# Substitutions in a nanobody against a DUF3144 domain-containing protein

The target was a DUF3144 domain-containing protein from Sessilibacter corallicola, possibly a single domain of it. All structures and outcomes here were computed, and none was measured.

Target sequence: MSETDNHEDKIWNLIDQFVDMANSSCEDGLSPGDVHQALMYASARWGAFIVAANSETRDEFREDIKDSQKFFLDQFREYLKDNFNEYDENFKIYRREED

Starting nanobody (VHH): QVQLQESGGGLVQSGGSLRLSCAASRNFLIFFYMGWYRQAPGNQRELVASISFTNRTKYVDSVKGRFTISRDIAENTVYLQMNSLNPEDTAVYYCKGETGLLEGSYDYWGKGTQVTVSS

This is the structural model for those sequences.
């Protein structure tokens, strides 16, 4: 019980750290769009790495490419839906803080 | 907390069919493997079927040809279609999700749904 709770908390803490880094990068002169591009590419590189590390052979890796890419794209689509819904539901709050 | 919740169990006559579903409460966690296990009274919990993130499946021999595992990534849901049921299939069926692809895999379990097959 506590092990799975701790696991989720660790992932949330890491998400927060990535967002903090994104905010710091914007303060250092990158646009929010530049930072978004970097995060997307880094995620894709890591995704390819873990699938390759999990593959026992090059042929196994090659056989899994299409399904692996679809799996990650589908998961990211769900993350986008969740986050756009959050901003939609709380739009006035988010815009007020920026103003 | 992410919770796995099974549904679709119940009482069915021999030769009948049931479709089990298991949904994660949120889409936050990535489950690289999902599966179904079952436990009859007095027995150990056993694997029934599993499916990987690349749709590779495994089945225990006693259900091959009768049961089919599938999943819907968008709904973060795994299904078990159970056909040609017989009394030996009577058990509590548990959904399992595994978040790790490499070391550090974490197992998430549902609370189970009863399947009872009468003769």
């Amino acid at each position: 019980m506590s092990e799975t709770d701790n696991h989720e908390d660790k992932i949330w803490n890491l998400i927060d750290q990535f967002v903090d880094m994104a905010n710091s990068s914007c303060e250092d002169g990158l646009s929010p769009g530049d930072v978004h591009q970097a995060l997307m590419y880094a995620s894709a590189r890591w995704g390819a790495f873990i699938v390759a590390a999990n593959s026992e052979t090059r042929d196994e890796f090659r056989e899994d490419i299409k399904d692996s890419q679809k799996f990650f794209l589908d998961q990211f689509r769900e993350y986008l839906k969740d986050n756009f819904n959050e901003y939609d539901e709380n739009f006035k709050i988010y815009r007020r803080e920026e103003d | 907390q992410v919770q796995l919740q099974e549904s679709g169990g119940g009482l069915v006559q021999s030769g009948g069919s049931l479709r089990l579903s298991c949904a994660a409460s949120r889409n936050f966690l990535i489950f690289f493997y999902m599966g179904w296990y079952r436990q009859a009274p007095g027995n150990q919990r056993e694997l029934v079927a599993s499916i990987s993130f690349t749709n590779r499946t495994k089945y225990v021999d006693s259900v091959k040809g009768r049961f089919t595992i599938s999943r819907d990534i968008a709904e973060n849901t795994v299904y078990l279609q159970m056909n040609s049921l017989n009394p030996e299939d009577t058990a509590v069926y548990y959904c399992k999700g595994e978040t790790g692809l490499l070391e550090g895999s974490y197992d998430y379990w549902g609370k189970g749904t009863q399947v009872t097959v009468s003769s």

Residues are numbered sequentially along each chain, not by an antibody scheme.

The starting design lay across a helical surface. In CDR1, Phe28 rested against the target's Ile11, Trp12 and Ile15, while Ile30 and Phe32 met the region around its Phe71. From CDR2, Phe53 joined that patch, and Arg56 formed salt bridges to the target's Glu63 and Asp64. Leu101 and Leu102 of CDR3 covered the target between Ile50 and Asn54, while Tyr106 and framework Tyr108 lay near its N-terminus. Each step was compared with the incumbent, the best design up to that point.

## Step 1: Leu29 to Tyr and Tyr108 to Leu

The double substitution ranked better than the start. In CDR1, Leu29 had only grazed the target's His7, Ile11 and Gln75. Tyr29 settled against His7, Glu8 and Ile11 and hydrogen-bonded to the Glu8 backbone, as suits a ring with a polar tip.

Tyr108 had hydrogen-bonded to the target's Thr4 backbone and His7, whereas Leu108 made no consistent contact. The binder's Tyr106 also lost the target's Glu3. The contacts pointed to Tyr29, although this step could not separate the substitutions. Both were carried forward.

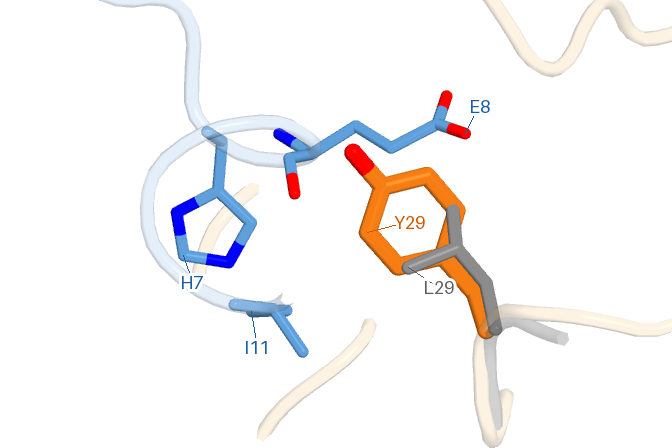
Leu29 to Tyr beside target His7, Glu8 and Ile11, with the old side chain gray, the new one orange and the target's residues blue. The close-ups each come from a single predicted structure, whose polar contacts are dashed; the text counts only contacts that most of the models share.

## Step 2: Tyr29 to Leu

Reverting position 29 made predicted affinity fall sharply. Leucine has neither the ring that lay against the target's His7, Glu8 and Ile11 nor a hydroxyl, and the complex could no longer be modelled reliably. Because Leu108 remained, this isolated Tyr29 as essential to the incumbent's advantage. Tyr29 stayed.

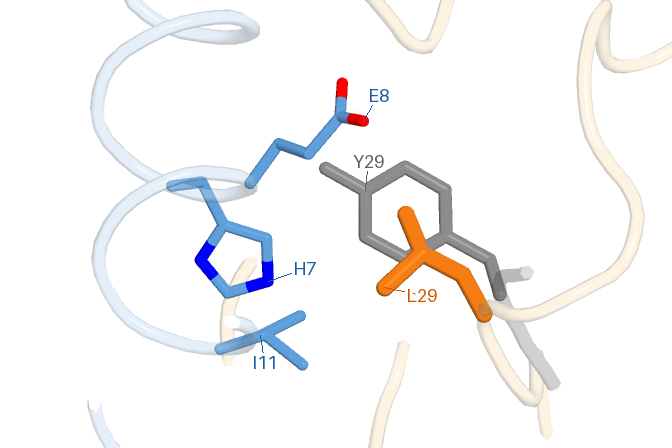
Tyr29 to Leu, with target His7, Glu8 and Ile11.

## Step 3: Phe28 to Leu and Thr54 to Ala

This pair ranked far worse, and its placement on the target was uncertain. In the incumbent, Phe28 lay against the target's Glu8, Ile11 and Trp12, with a backbone hydrogen bond to Tyr79. Thr54, in CDR2, touched the target's Asp64 and Asp67. Both replacements were smaller and may have left gaps, but neither could be blamed individually.

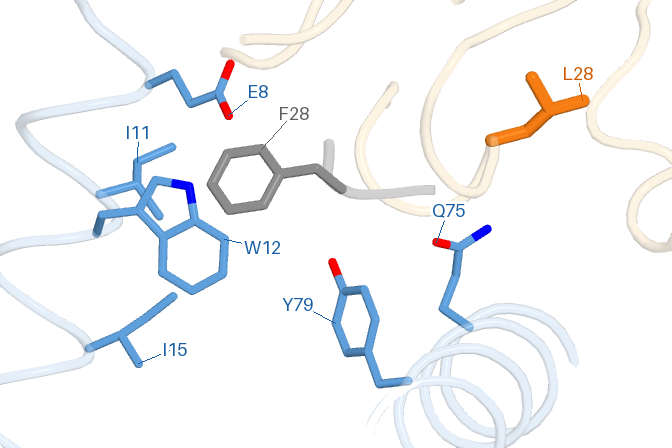
Phe28 to Leu, laid onto the earlier design's pose, near target Glu8, Ile11, Trp12 and Tyr79.

## Step 4: Thr99 to Arg and Tyr106 to Phe

These CDR3 substitutions were predicted to impair binding severely. Thr99 had brushed the target's His7, and Tyr106 had rested on it. The variant put a long, charged side chain nearby and removed a hydroxyl. No dependable pose emerged to show which mattered, and the pair was dropped.

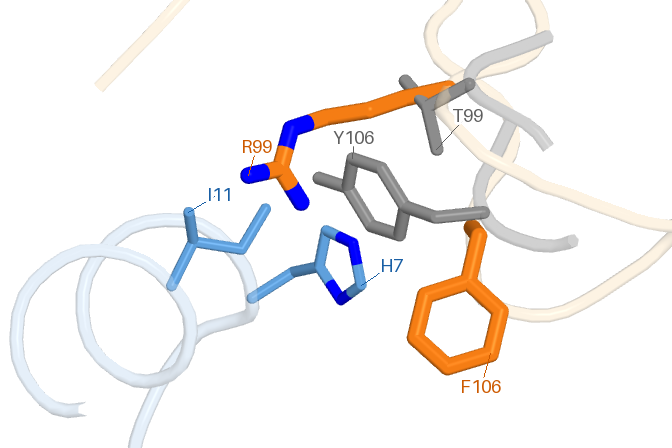
Thr99 to Arg and Tyr106 to Phe, laid onto the earlier design's pose, with target His7 and Ile11.

## Step 5: Leu101 to Phe and Tyr106 to Trp

Predicted affinity fell steeply with these larger side chains. Leu101 had fitted against the target's Ile50, Val51 and Asn54, and Tyr106 against His7. Crowding at either site was plausible, but the model was too uncertain to locate a problem. The incumbent stood.

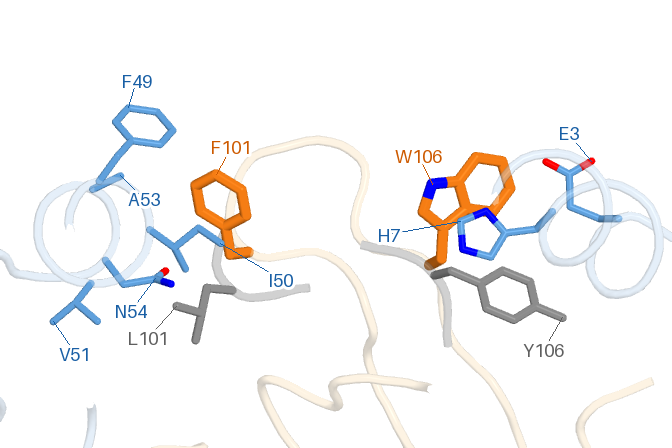
Leu101 to Phe and Tyr106 to Trp, with target residues including His7, Ile50, Val51 and Asn54.

## Step 6: Leu101 to Ile

The isomer ranked far worse. Ile101 still reached the target's Ile50 and Asn54 but lost Val51, and the binder's neighboring Leu102 lost Asn54. Isoleucine is as hydrophobic as leucine but branches closer to the backbone, so the site appeared to depend on shape. Leu101 was retained.

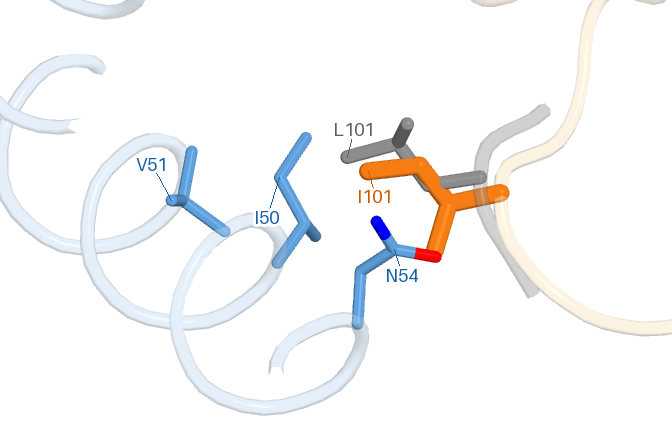
Leu101 to Ile, with target Ile50, Val51 and Asn54.

## Step 7: Arg26 to Tyr

This CDR1 substitution was predicted to impair binding greatly. In the incumbent, Arg26 formed a salt bridge with the target's Glu8, which neutral tyrosine cannot reproduce. The variant could not be placed with confidence, suggesting that the charge pair helped hold the loop against the helix.

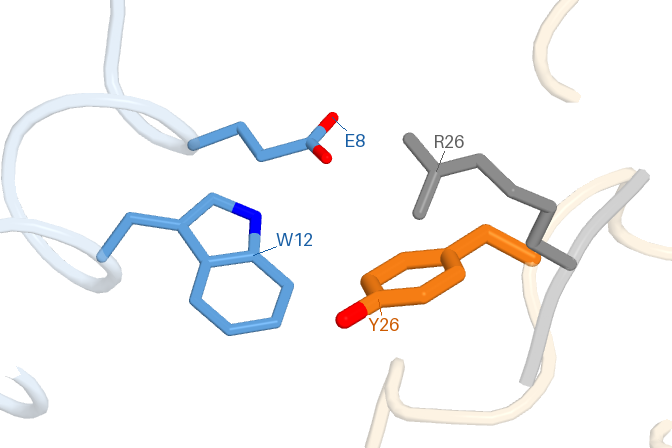
Arg26 to Tyr, laid onto the earlier design's pose, with target Glu8 and Trp12.

## Step 8: Thr54 to His

Histidine here ranked far below the incumbent and left the binding mode unresolved. Threonine had offered a compact, polar side chain beside the target's Asp64 and Asp67. Histidine is also polar, but its ring may have been the wrong shape for that space.

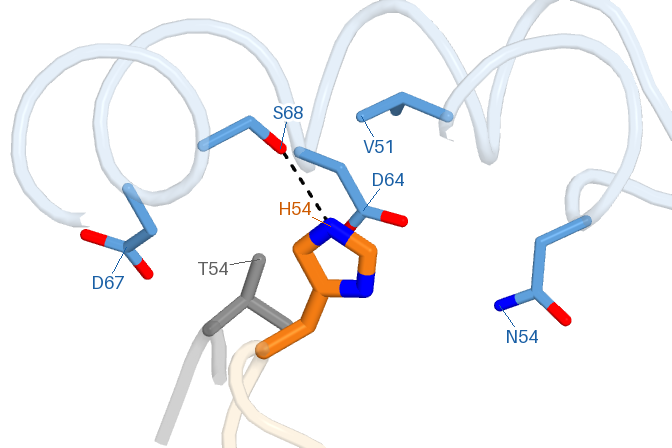
Thr54 to His, with target residues including Asp64, Asp67 and Ser68.

## Step 9: Phe28 to Tyr

Adding a hydroxyl caused a large fall in predicted affinity. Phe28 had nestled among the target's Glu8, Ile11 and Trp12, while the tyrosine variant had no trustworthy pose. The largely nonpolar site may have offered neither room nor a partner for the hydroxyl.

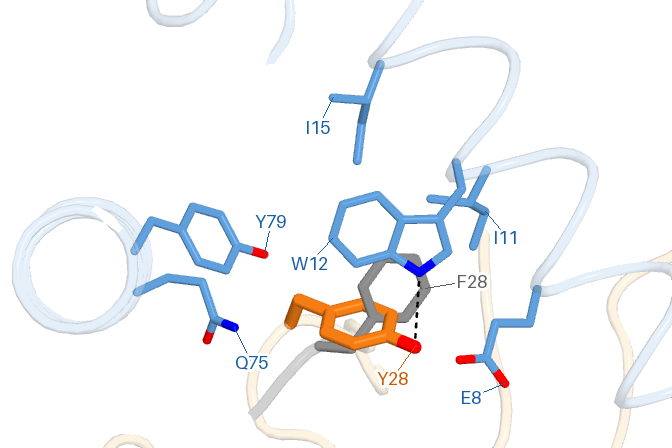
Phe28 to Tyr, with target residues including Glu8, Ile11, Trp12 and Ile15.

## Step 10: Phe28 to Ile

This variant also ranked far worse, again without a reliable model of the complex. Isoleucine kept the position nonpolar but removed the flat ring beside the target's Ile11 and Trp12. Hydrophobicity alone seemed insufficient, and Phe28 stayed.

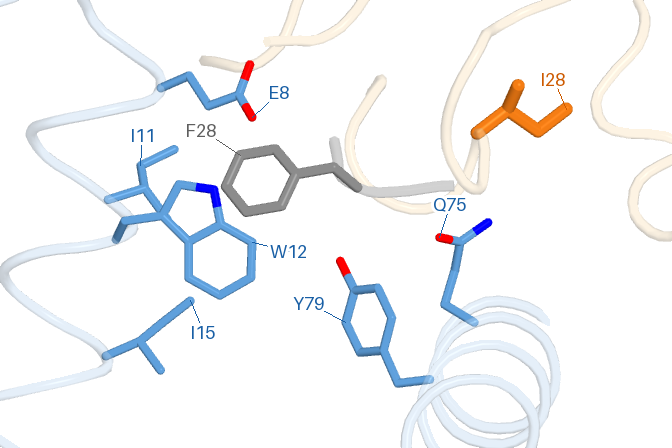
Phe28 to Ile, laid onto the earlier design's pose, near target Glu8, Ile11, Trp12 and Ile15.

## Step 11: Phe28 to Trp and Thr54 to Ile

Together these were predicted to impair binding substantially. Trp28 kept the target's Glu8 and Trp12 and the backbone hydrogen bond to Tyr79, but traded packing against Ile11 for Tyr79. Ile54 added the target's Ser68 to Asp64 and Asp67.

Elsewhere, the binder's Gln1 and Arg26 gained contacts with the target's Glu8. However, Phe32 lost the target's Phe71, framework Ile73 lost Asp74, and Leu101 lost Val51. The bulkier pair may have shifted the binder away from its hydrophobic contacts, and it was not kept.

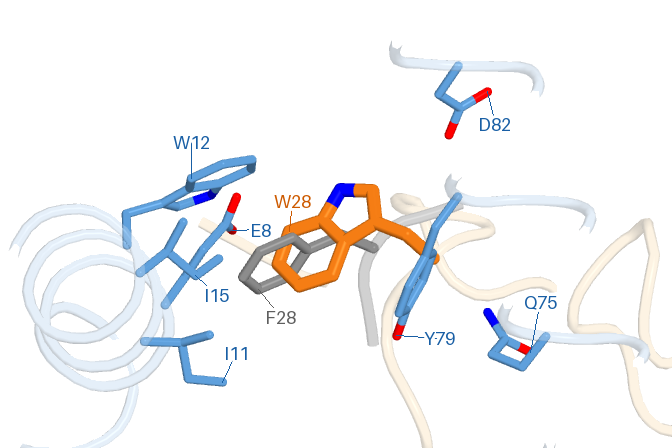
Phe28 to Trp, with target residues including Glu8, Ile11, Trp12 and Tyr79.

## Step 12: Phe32 to Trp

Predicted affinity dropped far below the incumbent's. Phe32 had occupied a hydrophobic patch formed by the target's Ile50, Phe71 and Phe72. The tryptophan variant found no convincing placement, perhaps because its fused rings were too wide for the site.

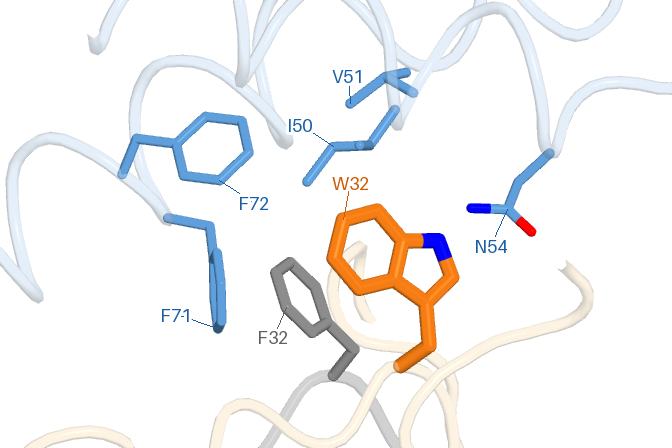
Phe32 to Trp, with target residues including Ile50, Phe71 and Phe72.

## Step 13: Phe28 to Ile and Tyr33 to Gly

The combination ranked far worse. This time Ile28 was modelled with the same target partners as phenylalanine: Glu8, Ile11, Trp12 and Tyr79. Tyr33 had only skimmed the target's Asn54, and Gly33 made no lasting contact. These small differences did not explain the loss, although Ile28 had already fared badly alone.

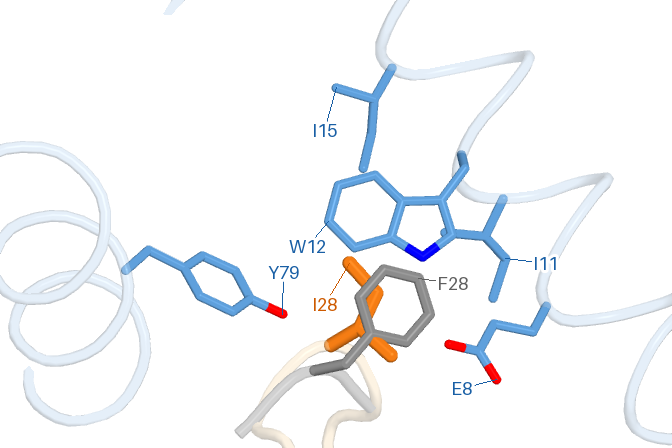
Phe28 to Ile, with target Glu8, Ile11, Trp12, Ile15 and Tyr79.

## Step 14: Tyr29 to Phe and Ile30 to Thr

A severe impairment of binding was predicted for this pair, and the pose became uncertain. Phe29 lacked the hydroxyl that probably supplied Tyr29's hydrogen bond to the target's Glu8 backbone. Thr30 was smaller and more polar than the isoleucine that had lain against the target's Phe71 and Gln75. Either change could have been responsible.

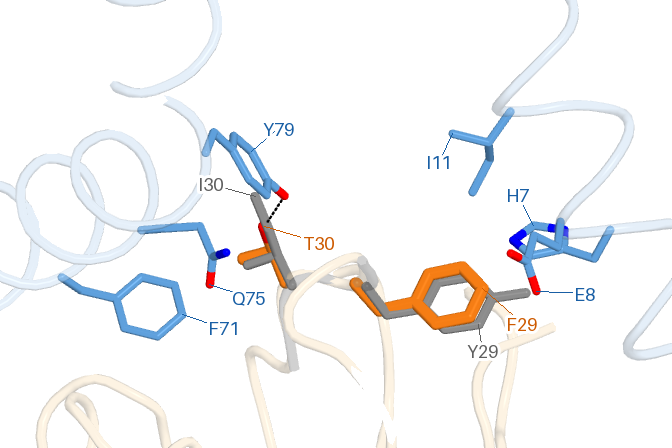
Tyr29 to Phe and Ile30 to Thr, with target residues including His7, Glu8, Phe71 and Gln75.

## Step 15: Phe31 to Tyr

The substitution ranked far worse. Both rings made only glancing contact with the target's Phe71, so local contacts offered no explanation. The binder's Val2 did lose its backbone hydrogen bond to the target's Glu8, which may have reflected an indirect shift. Phe31 was kept.

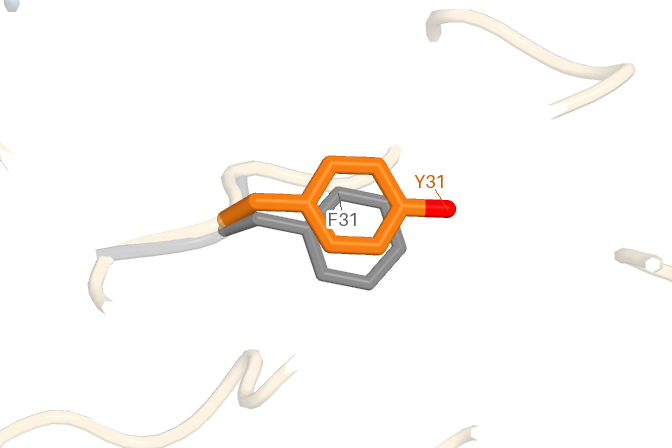
Phe31 to Tyr, with no target residue close enough to be drawn.

## Step 16: Phe32 to Tyr

Predicted affinity rose with this substitution. Tyr32 lay against the target's Ile50, Phe71 and Phe72, just as phenylalanine had. No new hydrogen bond appeared, so the contacts left the gain unexplained. Unlike tryptophan, tyrosine preserved the single ring that apparently suited this patch. The variant became the incumbent, carrying Tyr29, Tyr32 and Leu108.

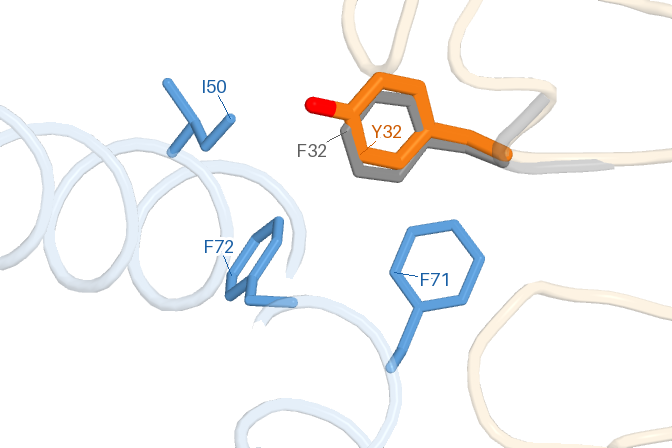
Phe32 to Tyr, with target Ile50, Phe71 and Phe72.

## Step 17: Phe28 to Tyr and Asn55 to Arg

Against the new incumbent, this pair ranked far worse and could not be positioned reliably. Tyr28 again altered the ring beside the target's Glu8, Ile11 and Trp12. In CDR2, Asn55 had been at the fringe of the target's Asp67, where arginine might have formed a charge pair. Since Tyr28 alone had been costly in step 9, the effect of Arg55 remained unknown.

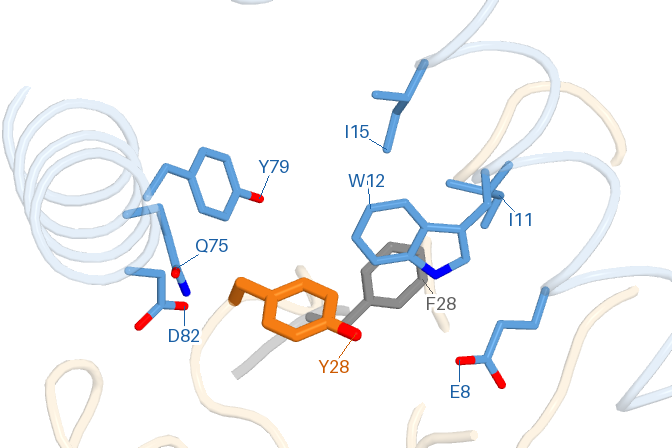
Phe28 to Tyr, with target residues including Glu8, Ile11, Trp12 and Tyr79.

## The final design and the target's preferences

The best design came from step 16 and carried Leu29 to Tyr, Phe32 to Tyr and Tyr108 to Leu. It ranked far better than the start, although its predicted interface was only moderately confident.

Final sequence: QVQLQESGGGLVQSGGSLRLSCAASRNFYIFYYMGWYRQAPGNQRELVASISFTNRTKYVDSVKGRFTISRDIAENTVYLQMNSLNPEDTAVYYCKGETGLLEGSYDLWGKGTQVTVSS

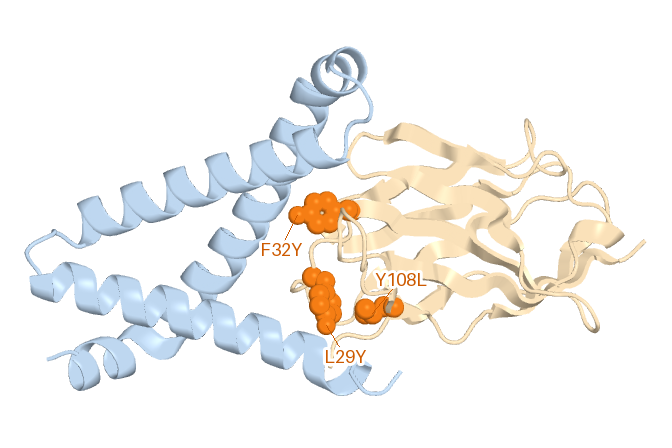
The final complex, with the target pale blue, the binder pale orange and the side chains that differ from the start as orange spheres.

The predictions favored an interface led by CDR1. Around the target's Glu8, Ile11 and Trp12, they preferred a positive charge at binder position 26, phenylalanine at 28, and tyrosine at 29 with its hydrogen bond to the backbone. On the patch around the target's Ile50 and Phe71, they preferred a single aromatic ring at 32, with tyrosine ahead of phenylalanine.

Beyond CDR1, they favored compact threonine at 54 beside the target's aspartates and leucine at 101 against its Ile50 and Val51. The binder's Phe53, Arg56 and Leu102 also supplied packing or salt bridges, but were never varied. Leu108 showed no benefit of its own.

The changes to avoid were any of the tested departures from Phe28, tyrosine at 26 or 31, leucine at 29, tryptophan at 32, histidine at 54 and isoleucine at 101. Overall, the predictions favored closely matched shapes over added bulk, with hydroxyls welcome at positions 29 and 32 but not at 28 or 31.